# Fitting a nanobody to a charged helical surface on a NodB homology protein

A helical surface crowded with charges poses an awkward problem: a binder has to cover its few nonpolar side chains without stranding the charged groups between them. The target here, a NodB homology domain-containing protein from Sordariomycetes, presents just such a mixture of arginines, acidic residues and aliphatic patches. All structures and binding verdicts below come from computed interfaces, not from measurement.

Target sequence: MDNLGEAQDVNKGLWPADQPIGSHYSVKEQLPRMLRMLARHNIKGTYFCESWSLSVYPGAVRDLQDQGHEVAWHGYQHESWGGLSAEDERANFDKSFEAARQSELGVKQGITILPFEWKTVDAFYYMEKFSAIRQSHGETAAPLSPSDFESYLLAKIDEVIASRGYISILFHPFLQTSEEKLAVMETILGRLSRDPTIWCAPCGEVASWVATHPSAFA

Starting nanobody: QVQLVESGGGLVQPGGSLRLSCAASGSLSDALYVGWYRQAPGEQRESVASMLSSDIIFYADSVKGRFTISRDNAKNTVALQMNSLKPEDTAVYYCHAHILRGTSVVDYWGQGTQVTVSS

Computed backbone of the complex, before any changes:
């Protein structure tokens, strides 16, 4: 999970003066829904946010940790996000994820690397600003449907099981705004939790296992 | 294999109430979500209400506050309580289940039940 909250809007003076800090819908509405899904399927995840958001939402951070989820920050960059809603702010996001995506799974210079691919990220499908990245992966420039995302994830999970491989799946609370999008997340968590051969764990736990099992990646 | 059978439709006056029930021949406890759709003549089928396995509930704006979805996993049933019915609610109502079977997701649909709201 990766979320921005209102941190960028406040930093640029774009947050409405009559709205309290700590009231962003992605933290107050969408994150609790996603946490309920994770609990229903007994899956623990990682919540990525900016360091400022950790100080604004101490209750949400505690709830995540009490439920066994990992809380992490964006360790690749310090940036001001654009003047748009969290849904529209993408430039620094893409740069951070592109650096992680280009890395191989393993340990490099004492740092464990957990790569991702764009096609397992909800933003790749749903956000208008990802048009160039979609085209570079053989898709249309226009946003893709929740059903396209679900179909890809289910097929990819089957492939990863067959190869005994690794997959990273990323959902953004600010994008989980409709029935169809939340249903994709519910479906994928159900698929993962029903197969006892699948190990679902927070990024830090997976990274620790990789660091202690270097021969598994030869 | 799951079969879905709707019941409880009929003719009702405006402002009246109906309770639709959907009986499943298999377990609904494995359903990722269940819901109700409707289709009026000459219109596309539209979502009315749905419930995720995590108990997150959605309603169409046109029925919000008037309709209530519920499920009973012990009886393998899904219900739609429809209150304050309007002529615009006249349609065939379909039960829907999105079920993970093994490694595949399958959508099951009922045959539908007619609801007519007329004075």
């Amino acid at each position: 999970m990766d979320n921005l909250g209102e941190a960028q809007d406040v930093n640029k003076g774009l947050w409405p003066a009559d709205q309290p800090i700590g009231s962003h819908y992605s933290v107050k509405e969408q994150l609790p829904r996603m946490l309920r899904m994770l609990a229903r399927h007994n899956i623990k995840g990682t919540y990525f946010c900016e360091s400022w958001s950790l100080s604004v939402y101490p209750g949400a951070v505690r709830d995540l940790q009490d439920q066994g989820h990992e809380v992490a920050w964006h360790g690749y960059q310090h940036e001001s996000w654009g003047g748009l809603s969290a849904e529209d702010e993408r430039a620094n996001f893409d740069k951070s994820f592109e650096a992680a995506r280009q890395s191989e799974l393993g340990v490099k210079q004492g740092i464990t690397i957990l790569p991702f691919e764009w096609k397992t990220v909800d933003a790749f499908y749903y956000m208008e600003k990802f048009s160039a990245i979609r085209q570079s992966h053989g898709e249309t420039a226009a946003p893709l449907s929740p059903s396209d995302f679900e179909s890809y994830l289910l097929a990819k999970i089957d492939e990863v099981i067959a190869s005994r491989g690794y997959i990273s799946i990323l959902f953004h609370p600010f994008l989980q705004t409709s029935e169809e999008k939340l249903a994709v997340m519910e479906t994928i968590l159900g698929r993962l939790s029903r197969d006892p051969t699948i190990w679902c764990a927070p990024c830090g736990e997976v990274a620790s296992w990789v660091a202690t099992h270097p021969s598994a990646f030869a | 294999q799951v079969q879905l059978v709707e019941s409880g439709g009929g003719l009702v006056q405006p402002g009246g109430s109906l309770r639709l029930s959907c009986a499943a021949s298999g377990s609904l406890s494995d359903a990722l979500y269940v819901g109700w759709y409707r289709q009026a003549p000459g219109e596309q089928r539209e979502s009315v209400a749905s419930m995720l396995s995590s108990d997150i509930i959605f309603y169409a704006d046109s029925v919000k506050g008037r309709f209530t979805i519920s499920r009973d996993n012990a009886k393998n049933t899904v219900a739609l309580q429809m209150n304050s019915l309007k002529p615009e609610d006249t349609a065939v109502y379909y039960c829907h289940a999105h079920i993970l079977r093994g490694t595949s997701v399958v959508d099951y649909w009922g045959q539908g039940t007619q609801v007519t709201v007329s004075s």

Numbering runs sequentially along each chain, with no antibody scheme. Each step makes one substitution in the nanobody and is compared with the current lead, initially the starting design.

## Step 1: Leu32Tyr

Leu32, in CDR1, rests against target Thr187. With tyrosine here, the predicted interface is likely worse than the current lead's, and leucine stays. Tyrosine keeps the contact and adds a hydrogen bond to Thr187, so the contacts alone don't explain the loss. The larger ring may simply fit less comfortably.

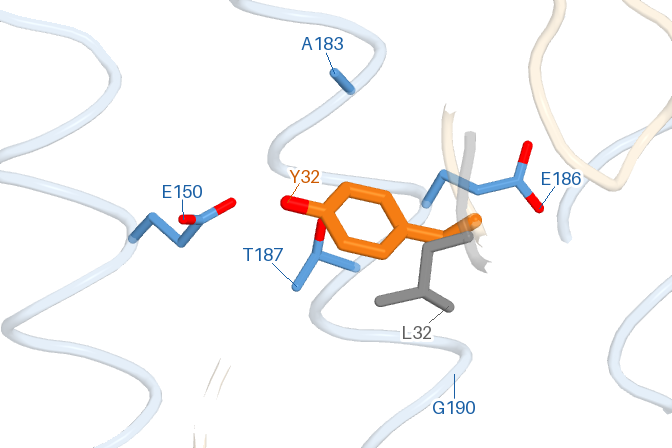
Leu32Tyr near target Ala183, Glu186 and Thr187, with the old side chain gray, the new one orange and target residues blue. The close-ups each come from a single predicted structure, whose polar contacts are dashed; the discussion ignores those that don't recur across predictions.

## Step 2: Ser54Leu

Ser54, in CDR2, lies against target Met37 and Arg40 and hydrogen-bonds to Glu186 through both backbone and side chain. Leucine sends predicted binding sharply down and is dropped. No reliable pose emerges, plausibly because leucine adds bulk while removing the hydroxyl that serves the carboxylate.

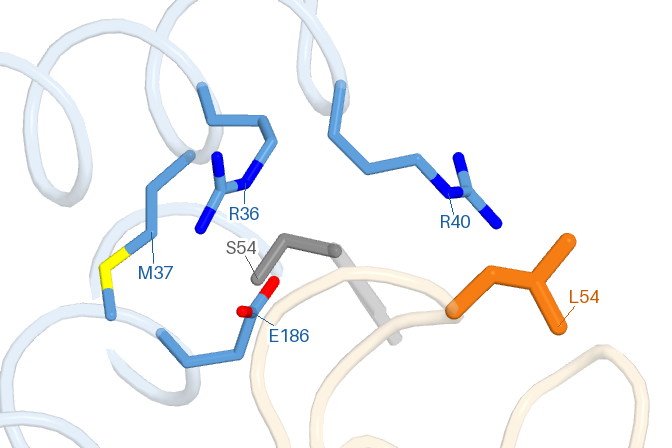
Ser54Leu laid onto the earlier pose, with target Met37, Arg40 and Glu186.

## Step 3: Ser53Lys

Neighboring Ser53 also hydrogen-bonds to target Glu186, while its backbone bonds to Arg40. What lysine does is greatly reduce predicted binding, so serine remains. The variant cannot be placed with confidence. Lysine might seem a natural partner for glutamate, but it is probably too long to replace a short hydroxyl contact, and it brings positive charge near Arg40.

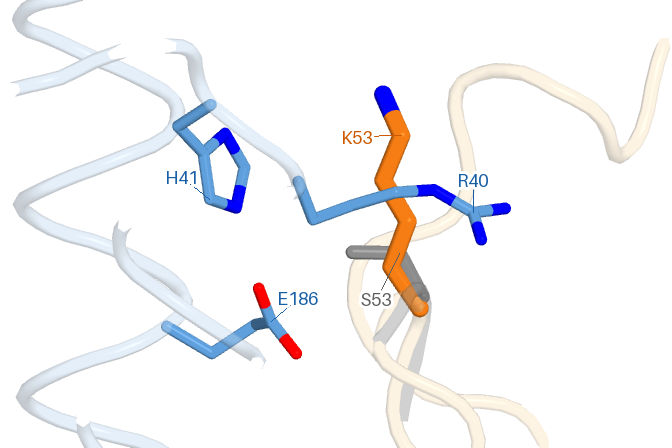
Ser53Lys with target Arg40, His41 and Glu186.

## Step 4: Ile56Val

Ile56, in CDR2, leans on target Arg33 and Met37. All told, the valine variant is predicted to bind much more weakly, and it is set aside. Its pose is uncertain. Valine is just one carbon smaller, which suggests that isoleucine's full reach is needed to meet this patch.

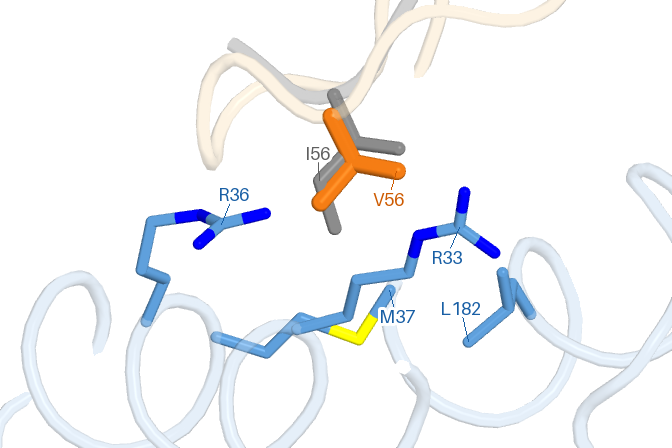
Ile56Val with target Arg33, Arg36, Met37 and Leu182.

## Step 5: Arg101Leu

Arg101, in CDR3, has no lasting contact with the target. The effect of leucine on predicted binding is about neutral, and the current lead stands. Leucine makes no stable contact either, consistent with a position outside the interface. Binder His98 picks up a hydrogen bond to target Thr187, without evident benefit.

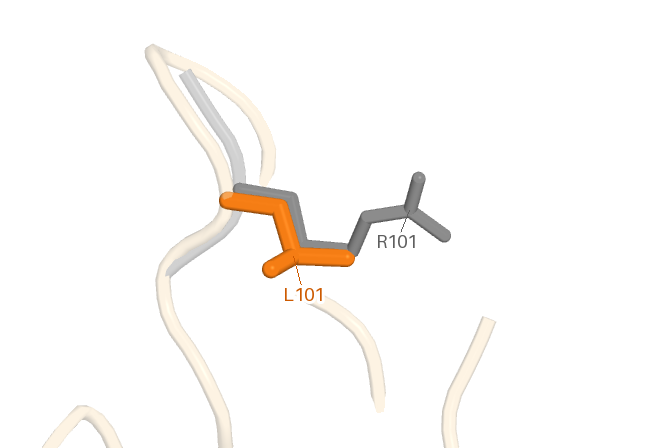
Arg101Leu, with no target residue close enough to draw.

## Step 6: Leu52Val

Leu52, in CDR2, sits against target Leu182 and Glu186. The predicted interface with valine is likely far worse than the current lead's, so leucine is kept. No convincing arrangement of the complex appears. Valine is shorter and branches nearer the backbone, so it may fall short of Leu182.

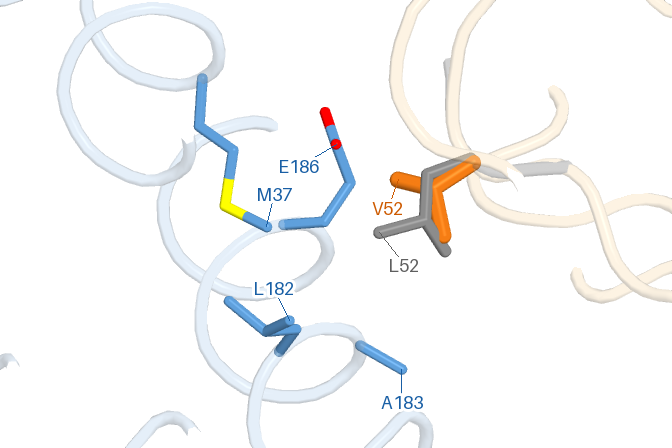
Leu52Val laid onto the earlier pose, with target Leu182, Ala183 and Glu186.

## Step 7: Phe58His

Phe58, at the end of CDR2, covers target Ser178, Glu179 and Leu182. With histidine, predicted binding is down steeply, and the substitution is discarded. The docking becomes uncertain. Histidine keeps a flat ring, but a smaller, more polar one that is probably a poor cover for Leu182.

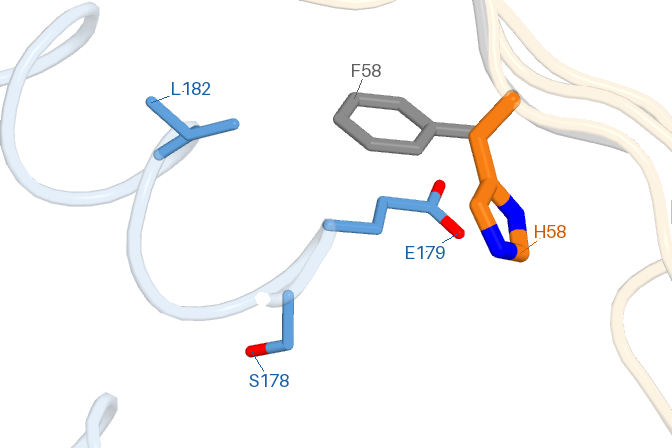
Phe58His laid onto the earlier pose, with target Ser178, Glu179 and Leu182.

## Step 8: Leu52Ser

Serine now replaces the leucine that meets target Leu182 and Glu186. This cuts predicted binding heavily, and Leu52 stays. There is again no trustworthy pose. Valine and serine differ in polarity but both shorten the side chain, pointing to lost nonpolar bulk as the likely shared problem.

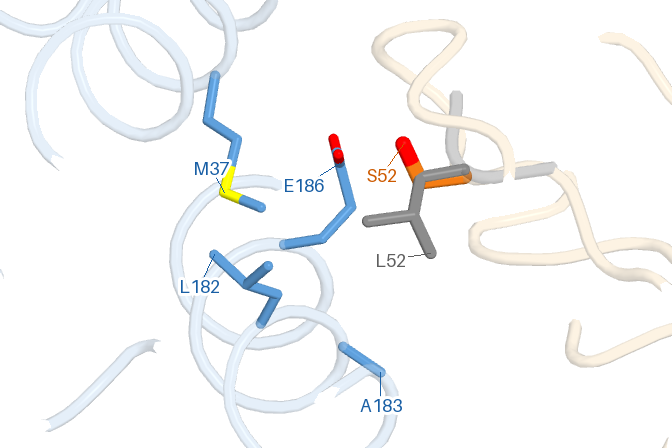
Leu52Ser laid onto the earlier pose, with target Leu182, Ala183 and Glu186.

## Step 9: Ser54Pro

Proline takes the place of Ser54, whose backbone and hydroxyl engage target Glu186. The variant is expected to bind far more weakly and is not retained. It finds no dependable pose. Proline has neither a hydroxyl nor a backbone NH, so it presumably leaves the carboxylate without a donor here.

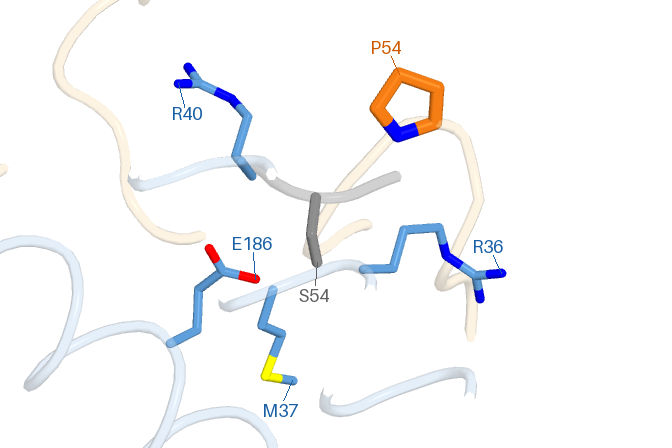
Ser54Pro laid onto the earlier pose, with target Met37, Arg40 and Glu186.

## Step 10: Asp55Gly

Asp55 sits between binder Ser54 and Ile56 but makes no persistent target contact. The effect of glycine on predicted binding is strongly negative, so aspartate remains. The complex loses its defined pose, which direct contacts cannot explain. Glycine may loosen the loop that positions those neighbors.

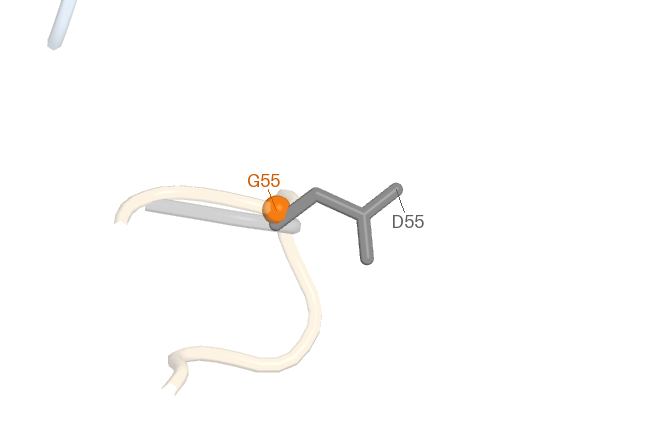
Asp55Gly, with no target residue within drawing range.

## Step 11: Tyr33Arg

Binder Tyr33, in CDR1, lies against target Ala183. With arginine, the predicted interface is likely better, and this variant becomes the current lead. Arginine keeps the Ala183 contact, while binder Phe58 loses touch with target Ser178. Those changes hardly explain the gain, but a positive charge plausibly suits the nearby target acids Glu179 and Glu180.

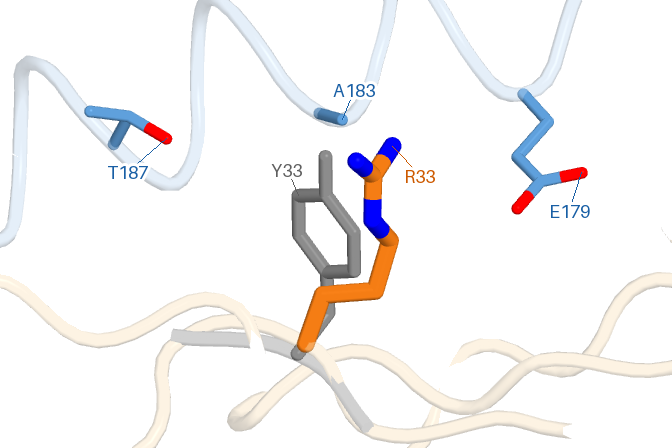
Tyr33Arg with target Glu179, Ala183 and Thr187.

## Step 12: Ser54Met

In the Tyr33Arg background, methionine replaces Ser54 beside target Met37, Arg40 and Glu186. Predicted binding falls far below the current lead's, and serine is kept. No credible pose results. Methionine is more flexible than leucine, yet flexibility apparently cannot make up for the missing hydroxyl.

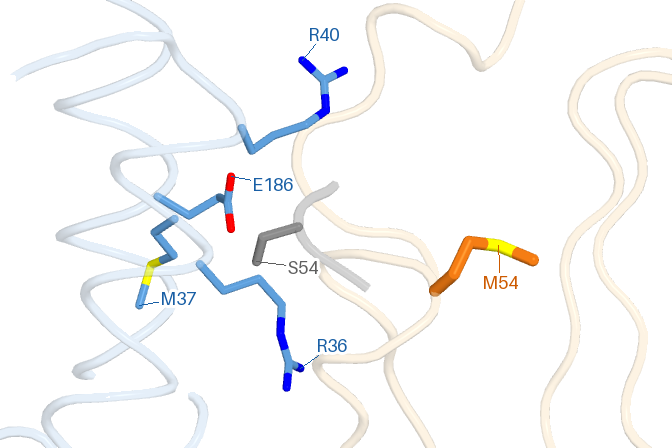
Ser54Met laid onto the earlier pose, with target Met37, Arg40 and Glu186.

## Step 13: Ser29Ala

Ser29, in CDR1, only grazes target Arg40. Alanine leaves predicted binding essentially as it was, and is not adopted. It brushes Arg40 just as lightly, suggesting that this hydroxyl contributes little.

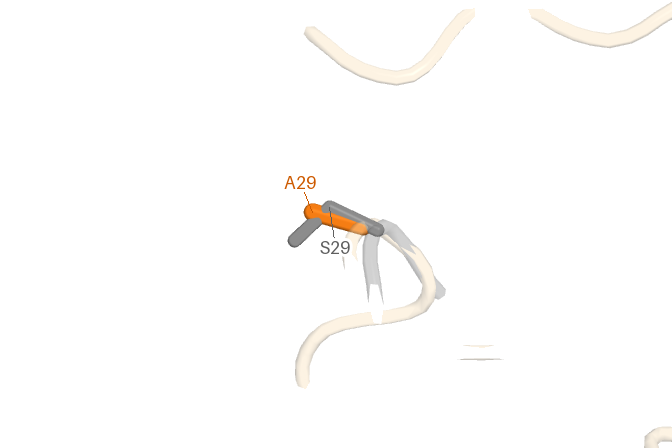
Ser29Ala, with no target residue near enough to show.

## Step 14: Ser50Tyr

Ser50, at the start of CDR2, hydrogen-bonds to target Glu179. Overall, the tyrosine variant is predicted to bind much more weakly, so Ser50 stays. Its placement on the target is unresolved. Tyrosine still has a hydroxyl, but carries it beyond a bulky ring, probably overshooting the glutamate and crowding the interface.

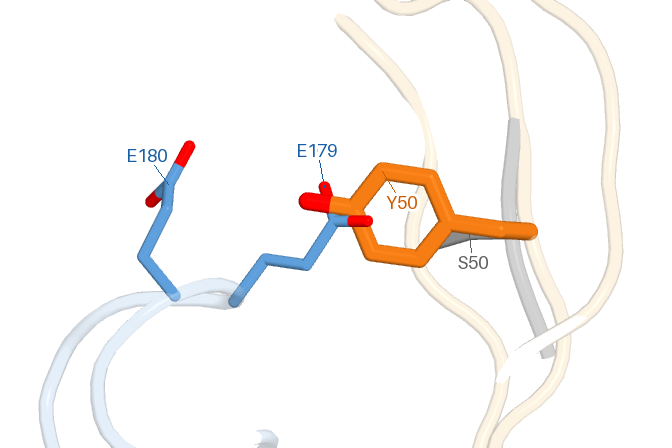
Ser50Tyr laid onto the earlier pose, with target Glu179 and Glu180.

## Step 15: Ser54Arg

Arginine offers a positive charge where Ser54 hydrogen-bonds to target Glu186. Its effect on predicted binding is heavily negative, and it is dropped. Arg54 holds no stable target contact, and binder Ser53 loses its backbone bond to Arg40. Binder Asp55 gains a salt bridge to target Arg36 and Phe58 regains target Ser178, but these do not compensate. Leucine, proline, methionine and arginine together suggest that position 54 needs a small hydrogen-bond donor.

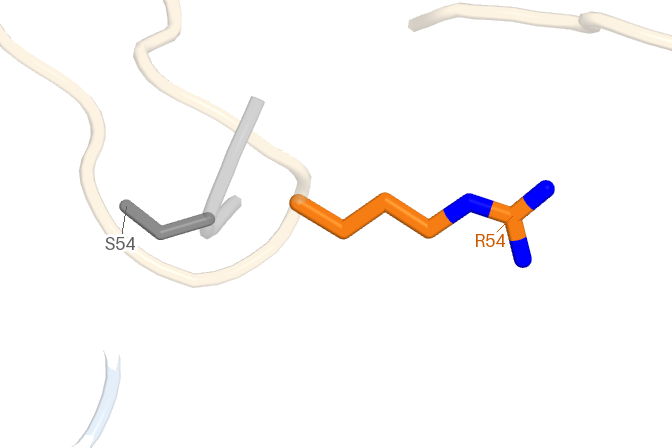
Ser54Arg with the old binder laid onto the new pose and no target residue close enough to draw.

## Step 16: Ser104Arg

Ser104, in CDR3, makes no consistent target contact. The predicted interface with arginine is likely about equal to the current lead's, and serine remains. Although target Asp158 is nearby, arginine forms no lasting contact, so proximity to an opposite charge seems insufficient.

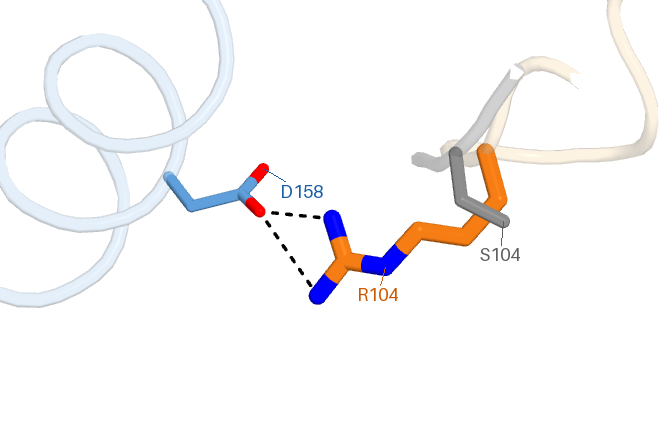
Ser104Arg with target Asp158.

## Step 17: His98Gln

His98, in CDR3, makes only glancing contact with target Glu150 and Thr187. With glutamine, predicted binding is up, and the variant, which also carries Tyr33Arg, becomes the current lead. Gln98 has no steady hold on the target, but binder Arg33 gains a salt bridge to target Glu180. The benefit is probably indirect, with removal of the ring letting arginine settle toward the acid.

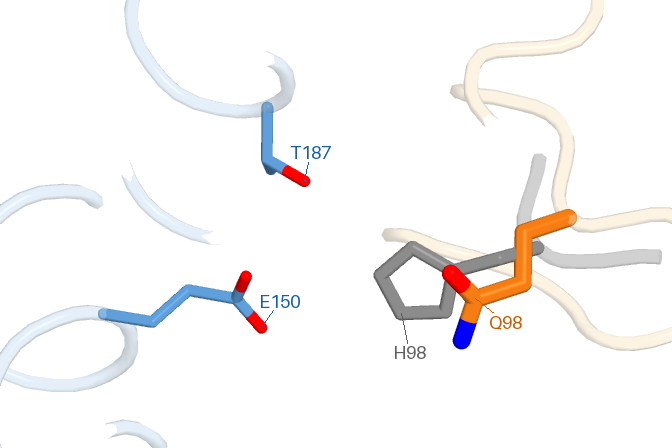
His98Gln with target Glu150 and Thr187.

## Step 18: Phe58Ile

In the current lead, Phe58 rests on target Glu179 and Leu182. Isoleucine reduces predicted binding drastically, and phenylalanine is kept. The pose shifts, with Ile58 leaving Leu182 to lie against target Glu179, Glu180 and Ala183. Binder Arg33 trades its salt bridges to Glu179 and Glu180 for Glu150, and binder Leu32 slides from target Thr187 to Gly190 and Arg194. Since histidine also fares badly, the position seems to need both a ring and nonpolar character.

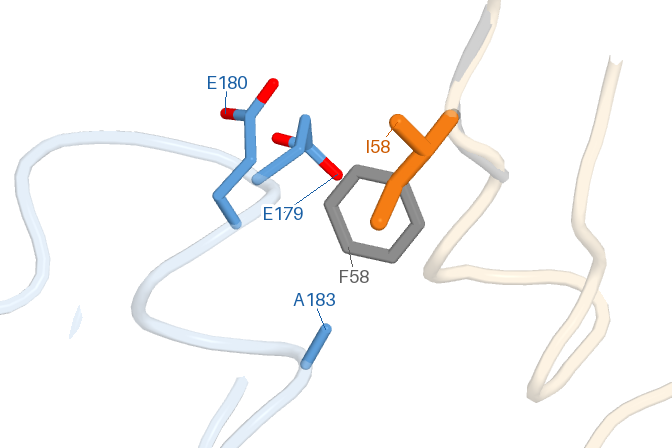
Phe58Ile with the old binder laid onto the new pose, beside target Glu179, Glu180 and Ala183.

## The Tyr33Arg/His98Gln nanobody

The best design overall is Tyr33Arg/His98Gln. It is predicted to bind far better than the start, although its modelled interface is only moderately confident.

Final sequence: QVQLVESGGGLVQPGGSLRLSCAASGSLSDALRVGWYRQAPGEQRESVASMLSSDIIFYADSVKGRFTISRDNAKNTVALQMNSLKPEDTAVYYCHAQILRGTSVVDYWGQGTQVTVSS

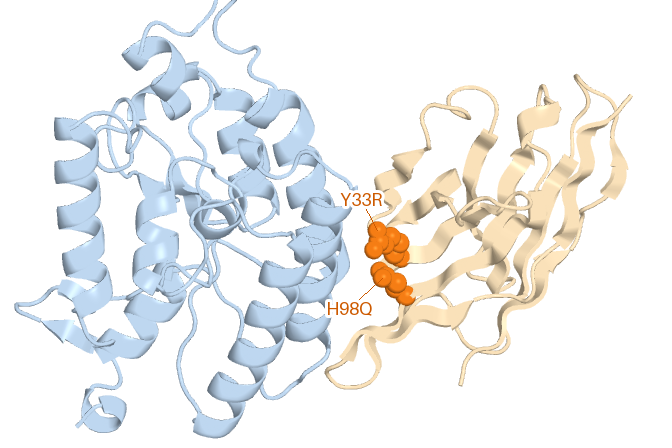
The whole final complex, target pale blue and binder pale orange, with Tyr33Arg/His98Gln as orange spheres.

## What this target wants from a binder

The predictions favor an intact CDR2 as the core of the interface. Small hydroxyl side chains suit the target's acids, with binder Ser50 bonding to Glu179, and Ser53 and Ser54 to Glu186. Around them, the target's nonpolar surfaces call for full-sized partners: binder Leu52 and Phe58 over Leu182, and Ile56 against Met37 and the adjoining arginines. Binder Asp55 is worth keeping, perhaps for loop shape.

Beside this core, the models prefer arginine at binder position 33, pairing with target Glu179 and Glu180, together with glutamine at 98. Binder Leu32 is preferred to tyrosine against target Thr187. Binder Leu100 and Thr103 rest on target Arg191, and the backbones of binder Ser29 and Asp30 bond to target Arg40 and Arg194 respectively, though the importance of these contacts is untested. The substitutions tried at binder positions 29, 101 and 104 make little predicted difference.

On these predictions, avoid enlarging the CDR2 serines, even to supply a complementary charge, and avoid shrinking its hydrophobic side chains or making them polar.